The target's only histidine sits at this site with a lysine right beside it, among the first turns of a helical protein whose N-terminal stretch and C-terminal tail lie together and form one surface. That surface is greasy in its middle and ringed with lysines and tyrosines. The target is a DUF2624 domain-containing protein from Bacillaceae, and the binder is a small helical protein of 94 residues. The structures and the binding outcomes below are all computed; none has been tested in the laboratory.

Target sequence: MKLLQNVINHKINTISQGELMKYAGQYQVSLTPAQADSIVKSVKGKNIDIFNDAKRSQLVKELARVIGPSKAKEINGLFLKLMK

Starting binder: SEDDKEITKEDLEIYKKPIKKLLEILPGKEFEKDMEKLLKEAENMTHKEFFKILKKKLLKKLKDRGYSGNPEEDIDEFIKDLKKLKKLKKKKKQ

In the starting model, the binder's first helix did most of the work. Its Leu22, Ile25 and Leu26 lay against the target's Leu3, Leu4, Val7, Ile8 and Lys11. Lys21 reached the target's C-terminal tail, where its side chain hydrogen-bonded to the backbone of Lys81, Leu82 and Lys84. Glu24 hydrogen-bonded to the target's Tyr27. From the other side came the binder's Tyr67, which met Leu3 and Asn6, and its fourth helix, where Asp74 formed a salt bridge with Lys2 and Phe78 covered Met1, Leu3 and Leu4. In each round, substitutions were made in the incumbent, the best design up to that point.

**Round 1: Phe78Tyr**

Phe78, on the binder's fourth helix, rested against the target's Met1, Leu3 and Leu4. Phe78Tyr kept the ring and added a hydroxyl. The variant was predicted to bind about as well as the incumbent, which stayed in place. Tyr78 kept only Leu3. Nearby, the binder's Ile25 picked up Leu4, while Pro18 lost Met1, Lys21 lost Leu4 and Leu22 lost Leu3. The retained aromatic ring probably preserved enough of the contact to offset these shifts.

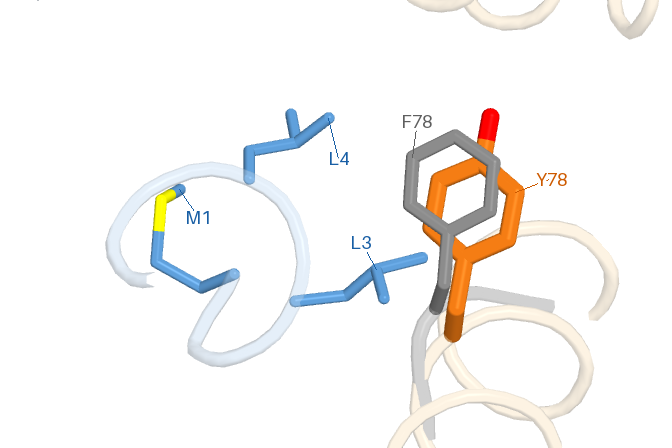
Close-up of Phe78Tyr, with the old side chain in gray, the new one in orange and the target's Met1, Leu3 and Leu4 in blue. The close-ups each come from a single predicted structure, whose polar contacts are dashed; some don't hold up in repeat predictions, and the text doesn't count them.

**Round 2: Phe78Ile**

The same position was changed again, with Phe78 still touching the target's Met1, Leu3 and Leu4. Phe78Ile replaced the flat ring with a smaller, branched aliphatic chain. This design was predicted to bind worse, and the incumbent was kept. The model gave no trustworthy placement of the binder, so new contacts cannot be read. Since tyrosine had been tolerated here, loss of the aromatic ring is a reasonable suspect.

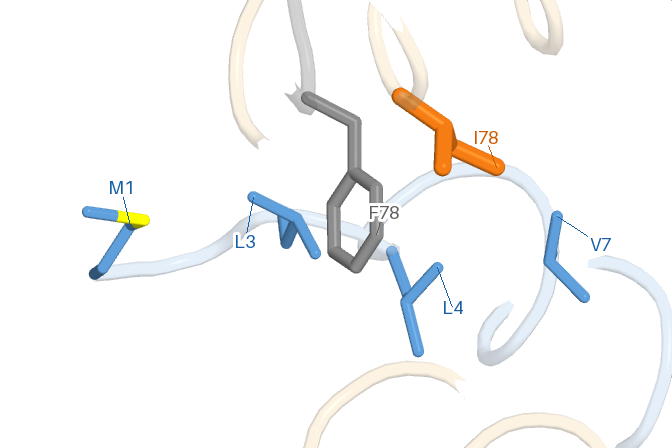
Close-up of Phe78Ile beside the target's Met1, Leu3, Leu4 and Val7.

**Round 3: Leu22Trp**

Leu22, in the middle of the binder's first helix, was set among the target's Leu3, Leu4 and Val7. Leu22Trp put a much bulkier aromatic side chain in that greasy patch. The result was predicted to bind far worse and was dropped. Here too the modelled pose was too uncertain to interpret. The likeliest explanation is size: tryptophan may simply be too large for the space leucine occupied.

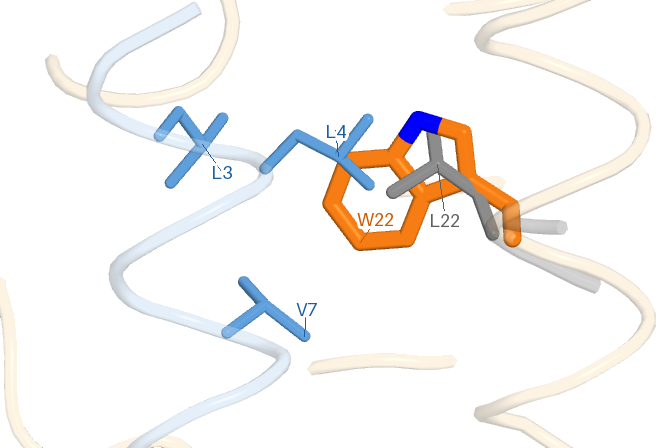
Close-up of Leu22Trp beside the target's Leu3, Leu4 and Val7.

**Round 4: Arg65Leu**

Arg65, on the binder's third helix, made only slight contact with the target's His10 and Lys11. Arg65Leu removed its positive charge and left a hydrophobic side chain. Predicted binding was about level with the incumbent's, so nothing was carried forward. Leu65 grazed His10 alone, and two contacts elsewhere disappeared: Glu24's hydrogen bond to Tyr27 and the one from Ile25's backbone to Tyr23. Relief from having two positive charges close together may have been balanced by those losses.

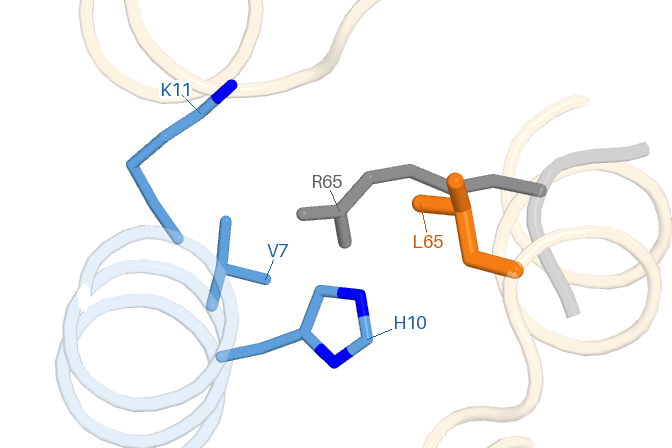
Close-up of Arg65Leu beside the target's Val7, His10 and Lys11.

**Round 5: Pro18Met + Lys21Gln + Glu77Asp**

Three binder positions changed together. Pro18 lay against the target's Met1; Lys21 touched Leu4 and Leu82 and hydrogen-bonded through its side chain to the backbone of Lys81, Leu82 and Lys84; Glu77 came only lightly near Lys2. Pro18Met and Lys21Gln brought in uncharged, flexible side chains, and Glu77Asp shortened an acid. The trio was predicted to bind far worse, and the incumbent stood. No dependable pose emerged. Losing the positive charge at 21 may have mattered, but the round cannot separate the three changes.

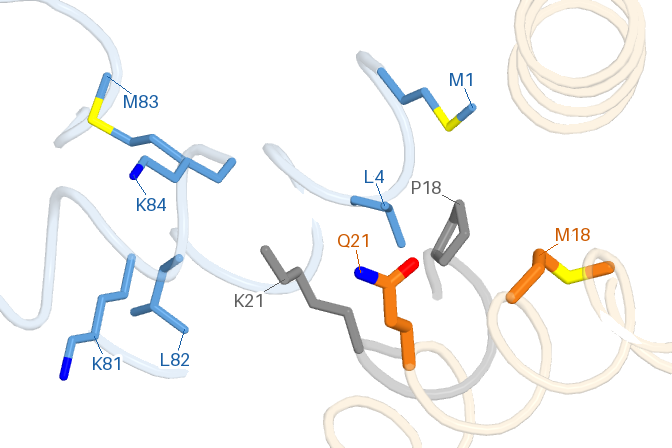
Close-up of Lys21Gln and Pro18Met beside the target's Met1, Leu4, Lys81, Leu82, Met83 and Lys84.

**Round 6: Ile75Pro + Glu77Arg + Phe78Tyr**

All three substitutions fell on the binder's fourth helix. Ile75 brushed the target's Leu3, Glu77 sat loosely by Lys2, and Phe78 covered Met1, Leu3 and Leu4. Together, Ile75Pro, Glu77Arg and Phe78Tyr gave a design predicted to bind far worse, and it was discarded. Its pose could not be trusted either. Phe78Tyr alone had been neutral, so suspicion shifts to the other two; proline is a well-known helix breaker, though its share was not isolated.

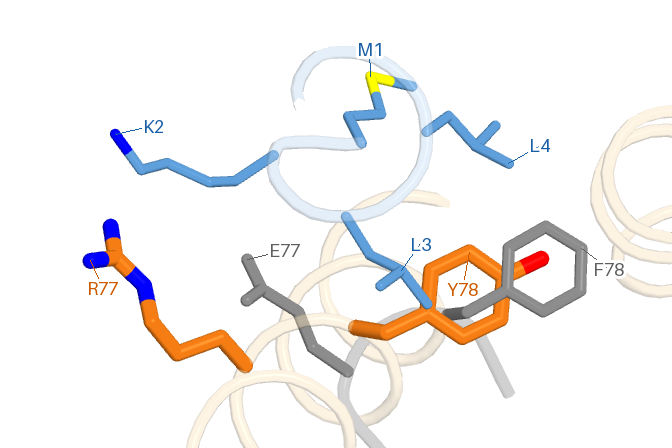
Close-up of Phe78Tyr and Glu77Arg beside the target's Met1, Lys2, Leu3 and Leu4.

**Round 7: Arg65Glu**

This round returned to Arg65, with its weak contact to the target's His10 and Lys11. Arg65Glu reversed the charge. The new design was predicted to bind better and became the incumbent. The backbone of Glu65 now hydrogen-bonded to His10, while Asp74 lost its packing against Lys2. An acid next to Lys11 is probably more welcome than a second positive charge, which would also fit the neutral result with leucine.

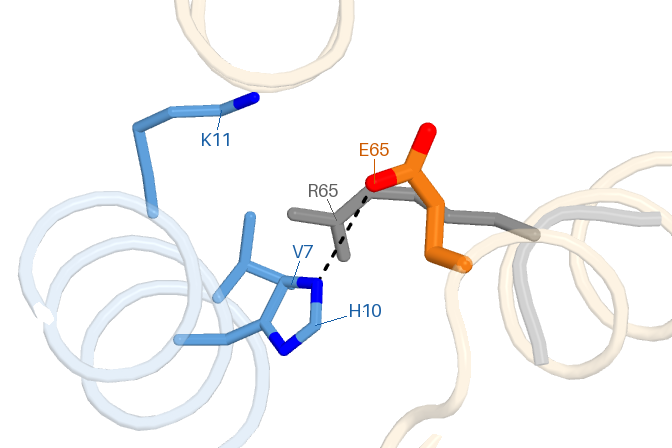
Close-up of Arg65Glu beside the target's Val7, His10 and Lys11.

**Round 8: Leu23Glu**

Leu23 lies on the binder's first helix but had no lasting contact with the target. Leu23Glu swapped a hydrophobic side chain for a charged one. Predicted binding came out about even, and the incumbent remained. Glu23 made no target contact either, and neighbouring Leu22 lost its hold on Val7. The contacts offer no clear account of the result.

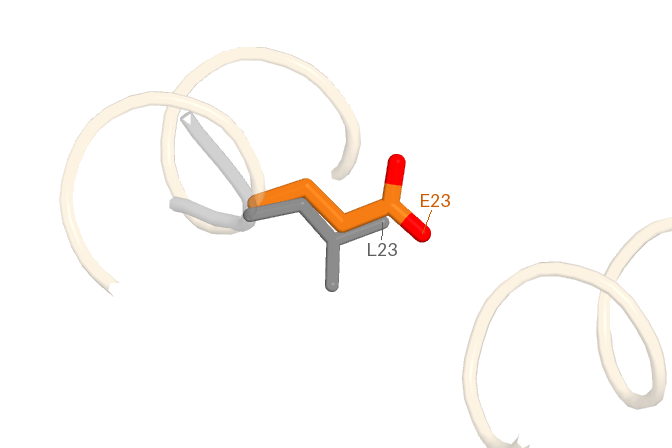
Close-up of Leu23Glu, with no target residue close enough to be drawn.

**Round 9: Lys21Arg + Glu77Asp + Asp81Asn**

In the incumbent, the binder's Lys21 touched the target's Leu4, Glu77 stood near Lys2, and Asp81 lay against Met1. Lys21Arg and Glu77Asp kept the charges at their positions, whereas Asp81Asn removed one. The combination was predicted to bind worse and was not carried forward. Arg21 kept Leu4 and its side chain hydrogen-bonded to the backbone of Leu82 and Lys84; Asp77 and Asn81 held much the same contacts as before. Elsewhere, Leu22 lost Val7 and Glu24 lost its hydrogen bond to Tyr27. Those losses may outweigh the gains, but no single substitution can be blamed.

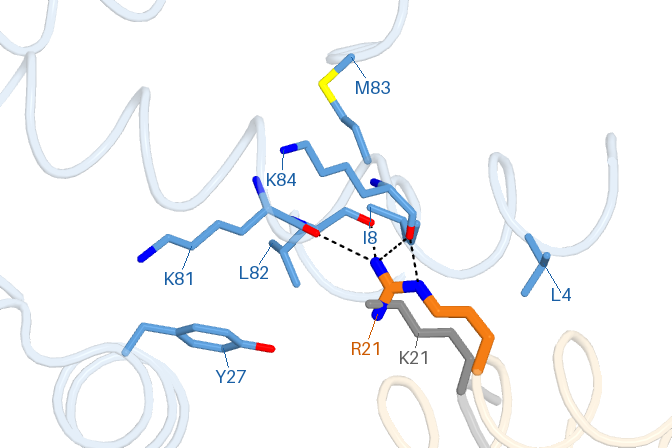
Close-up of Lys21Arg beside the target's Leu4, Ile8, Tyr27, Lys81, Leu82, Met83 and Lys84.

**Round 10: Pro27Leu + Lys61Arg + Lys92Leu**

Pro27, in the loop after the binder's first helix, came lightly near the target's Lys11 and Tyr23. Lys61 and Lys92 had no settled target contact. Pro27Leu, Lys61Arg and Lys92Leu were introduced together, and the design was predicted to bind better, making it the new incumbent. Leu27 now lay against Lys22 and Tyr23, and Glu65 gained contact with Lys11. Arg61 came near Lys11, a pairing of like charges, while Leu92 touched nothing on the target. The extra hydrophobic contact from Leu27 is the most visible gain, though the three were never tested apart.

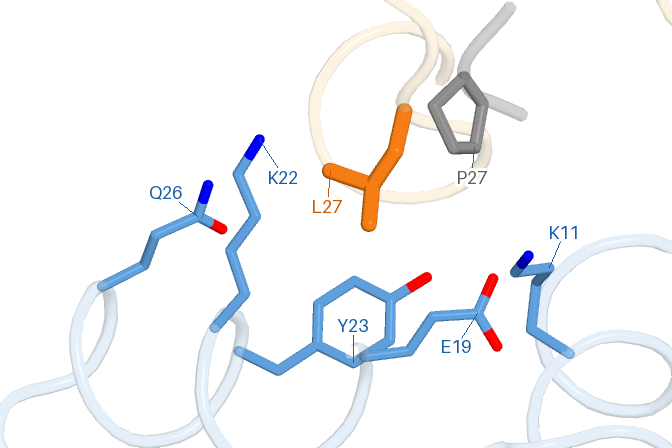
Close-up of Pro27Leu beside the target's Lys11, Glu19, Lys22, Tyr23 and Gln26.

**Round 11: Leu85Lys**

Leu85, on the binder's fourth helix, only skimmed the target's Met1. Leu85Lys exchanged it for a long, charged side chain. The prediction was about the same binding, and the incumbent was kept. Lys85 lay against Met1, as did the binder's Leu82. Lysine's long carbon chain can still cover a methionine, which may be why the exchange cost little.

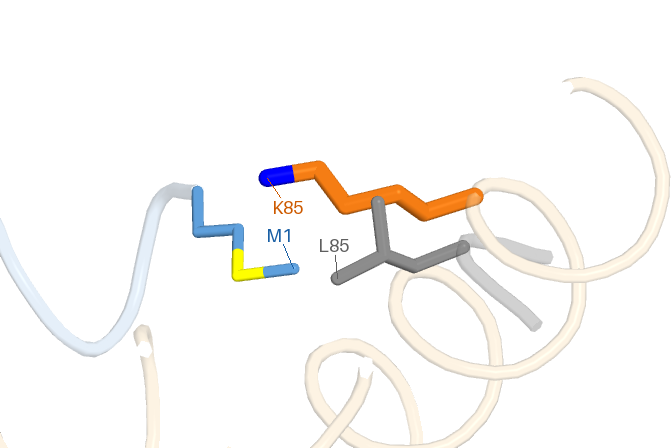
Close-up of Leu85Lys beside the target's Met1.

**Round 12: Leu26Pro**

Near the end of the binder's first helix, Leu26 nestled against the target's Val7. Leu26Pro replaced it with a rigid residue. The design was predicted to bind far worse and went no further. The backbone of Pro26 hydrogen-bonded to Lys11 and Leu27 moved onto Val7, but Lys21 lost Leu82, Leu22 lost Leu3, and Ile25's backbone lost its hydrogen bond to Tyr23. Proline probably disturbed the helix that holds these neighbours in place.

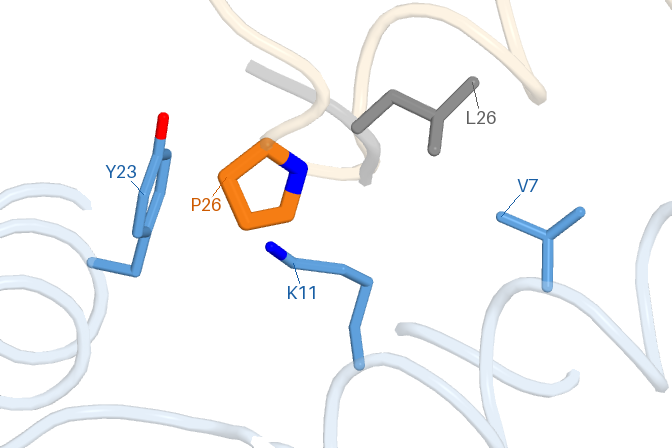
Close-up of Leu26Pro beside the target's Val7, Lys11 and Tyr23.

**Round 13: Lys21Glu**

The binder's Lys21 touched the target's Leu4 and Leu82, and its side chain hydrogen-bonded to the backbone of Lys81 and Leu82. Lys21Glu reversed its charge with no other change. It was predicted to bind worse, so Lys21 stayed. Glu21 kept Leu4 but lost Leu82 and both hydrogen bonds. The shorter, oppositely charged side chain seems a poor substitute at the target's tail, which also carries lysines.

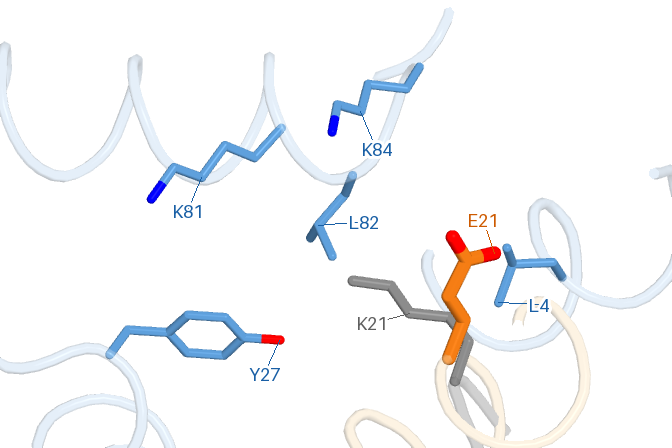
Close-up of Lys21Glu beside the target's Leu4, Tyr27, Lys81, Leu82 and Lys84.

**Round 14: Glu24Leu + Leu26Lys + Leu27Phe**

Glu24 hydrogen-bonded to the target's Tyr27, Leu26 lay on Val7, and Leu27 covered Lys22 and Tyr23. Glu24Leu, Leu26Lys and Leu27Phe altered this whole end of the binder's first helix and the start of its loop. The design was predicted to bind far worse, and the incumbent held. Leu24 made only glancing contact with Tyr23, Tyr27 and Leu82, Lys26 did likewise with Lys11 and Tyr23, and Phe27 shifted to Val7. Lys21 exchanged its contacts with Lys81 and Leu82 for a side-chain hydrogen bond to the backbone of Lys84. Placing a lysine near Lys11 may have hurt, but the three effects are tangled.

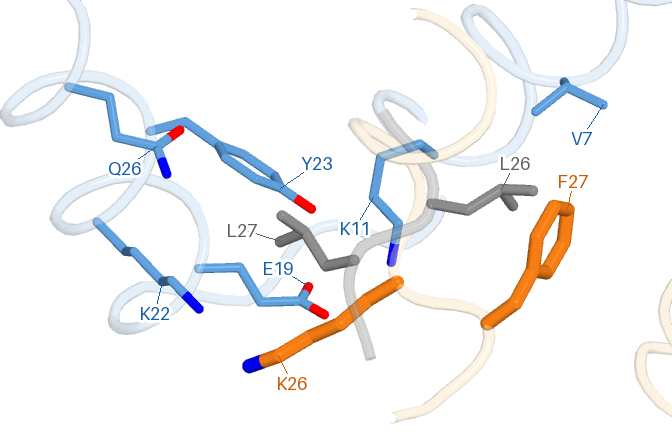
Close-up of Leu26Lys and Leu27Phe beside the target's Val7, Lys11, Glu19, Lys22, Tyr23 and Gln26.

**Round 15: Leu23Glu**

A substitution seen earlier was repeated in a changed background, now containing Leu27, Arg61 and Leu92. Leu23 still had no lasting target contact. This time Leu23Glu was predicted to bind better, and it was carried forward as the incumbent. Glu23 itself touched nothing on the target, but Lys21's side chain gained a hydrogen bond to the backbone of Lys84 and Leu27 gained contact with Glu19. Any benefit therefore looks indirect, and the contacts do not explain how it arose.

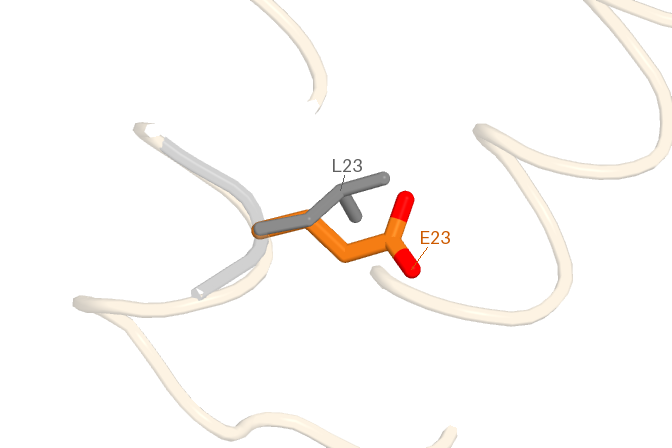
Close-up of Leu23Glu in the later background, with no target residue close enough to be drawn.

**Round 16: Ile75Met**

Ile75, on the binder's fourth helix, just reached the target's Leu3. Ile75Met offered a longer, more flexible hydrophobic side chain. Predicted binding was about unchanged, and the incumbent stayed. Met75 had no lasting contact, yet Glu24 came against Tyr27, Leu62 against Leu3 and Leu85 against Met1. The position seems too peripheral for this conservative swap to matter much.

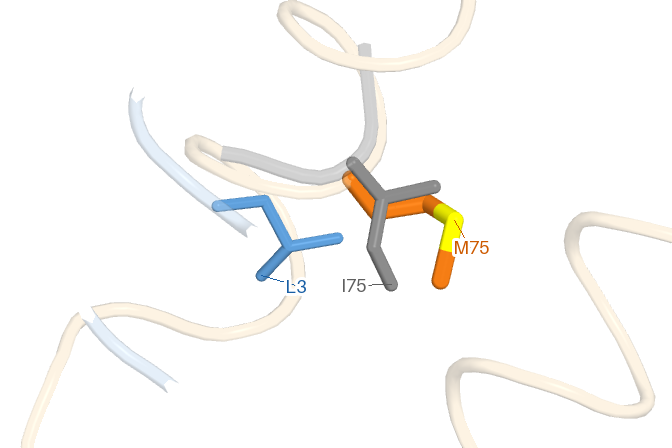
Close-up of Ile75Met beside the target's Leu3.

**Round 17: Lys21Met + Glu24Tyr + Asp74Ser**

Three polar contacts were altered at once. The binder's Lys21 touched the target's Leu4 and Leu82 and hydrogen-bonded through its side chain to the backbone of Lys81, Leu82 and Lys84; Glu24 hydrogen-bonded to Tyr27; Asp74 held a salt bridge with Lys2. With Lys21Met, Glu24Tyr and Asp74Ser, the design was predicted to bind far worse and was rejected. Met21 kept only Leu4, Tyr24 lay against Gln26 and Tyr27, and Ser74 made slight contact with Leu3. The loss of charged partners is the probable common cause, with no way to rank the three.

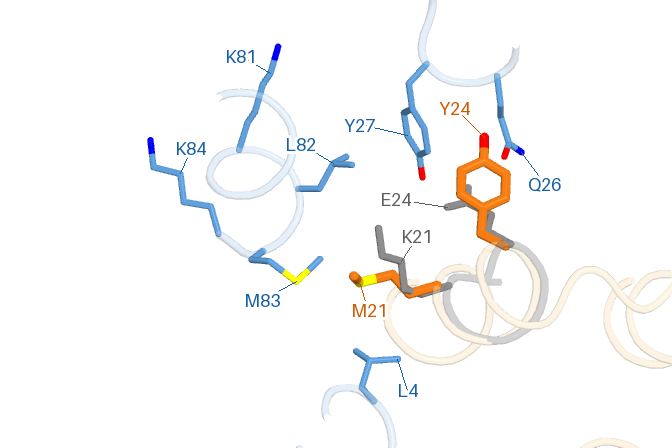
Close-up of Lys21Met and Glu24Tyr beside the target's Leu4, Gln26, Tyr27, Lys81, Leu82, Met83 and Lys84.

**Round 18: Ala42Ser + Tyr67Ile + Asp74Phe**

Ala42, on the binder's second helix, had no lasting target contact. Tyr67 met the target's Leu3, Asn6 and Val7 and hydrogen-bonded to Asn6, and Asp74 formed its salt bridge with Lys2. Ala42Ser, Tyr67Ile and Asp74Phe together were predicted to bind far worse, and the incumbent was retained. Ile67 touched Val7 and His10, Phe74 covered Leu3 and Asn6, and Ser42 remained without a contact. Hydrophobic contact was still present, so the missing polar links to Asn6 and Lys2 are the likelier problem, though the round does not show which mattered more.

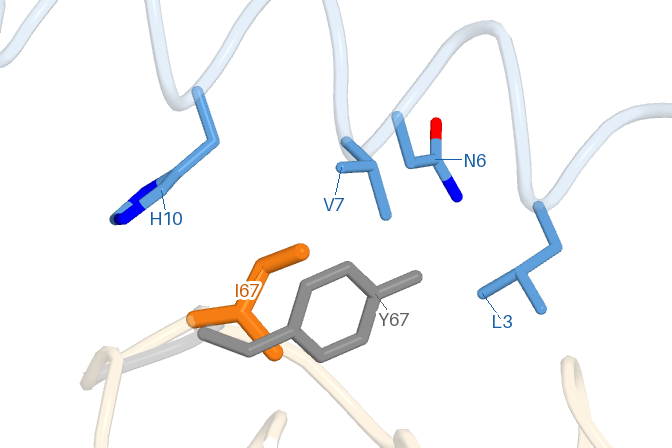
Close-up of Tyr67Ile beside the target's Leu3, Asn6, Val7 and His10.

**The best design and what the target wants**

The best design was the one adopted in round 15. It carries Arg65Glu, Pro27Leu, Lys61Arg, Lys92Leu and Leu23Glu, and is predicted to bind far better than the starting binder. In its model, Glu65 also forms a salt bridge with the target's Lys11 and hydrogen-bonds to His10.

Final binder: SEDDKEITKEDLEIYKKPIKKLEEILLGKEFEKDMEKLLKEAENMTHKEFFKILKKKLLKRLKDEGYSGNPEEDIDEFIKDLKKLKKLKKKLKQ

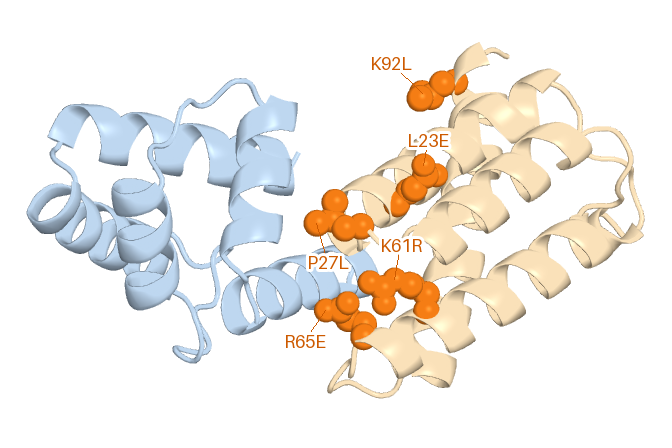
The whole final complex, with the target in pale blue, the binder in pale orange and the side chains that differ from the start as orange spheres.

The predictions favor a binder that lays a leucine-rich helix over the target's Leu3, Leu4 and Val7 and surrounds it with well-matched charges. At 22, leucine is favored and tryptophan strongly disfavored. At 26, leucine is favored over proline; lysine also appeared there in a failed group. Ile25 touches Val7, Ile8 and Lys11 but was never varied. At 78, an aromatic ring looks important: phenylalanine and tyrosine were level when tested alone, and isoleucine was worse.

Among the polar positions, 65 gives the clearest lesson. Near His10 and Lys11, glutamate was favored over arginine, while leucine gained nothing. Lysine is the favored choice at 21, where it serves the backbone of the target's tail. Glutamate alone was worse there, and glutamine, arginine and methionine each appeared in losing groups. Glu24, facing Tyr27, Tyr67, facing Asn6, and Asp74, facing Lys2, are best kept on present evidence, although their replacements were tested only in combination.

Leucine at 27 is promising against Lys22 and Tyr23, but it arrived with two other changes. Glutamate at 23 helped in one background and was neutral in another. Positions 75 and 85 tolerated methionine and lysine respectively, so they offer room for change. What the predictions advise against is extra bulk at 22, proline within the first helix, and giving up the charge at 21.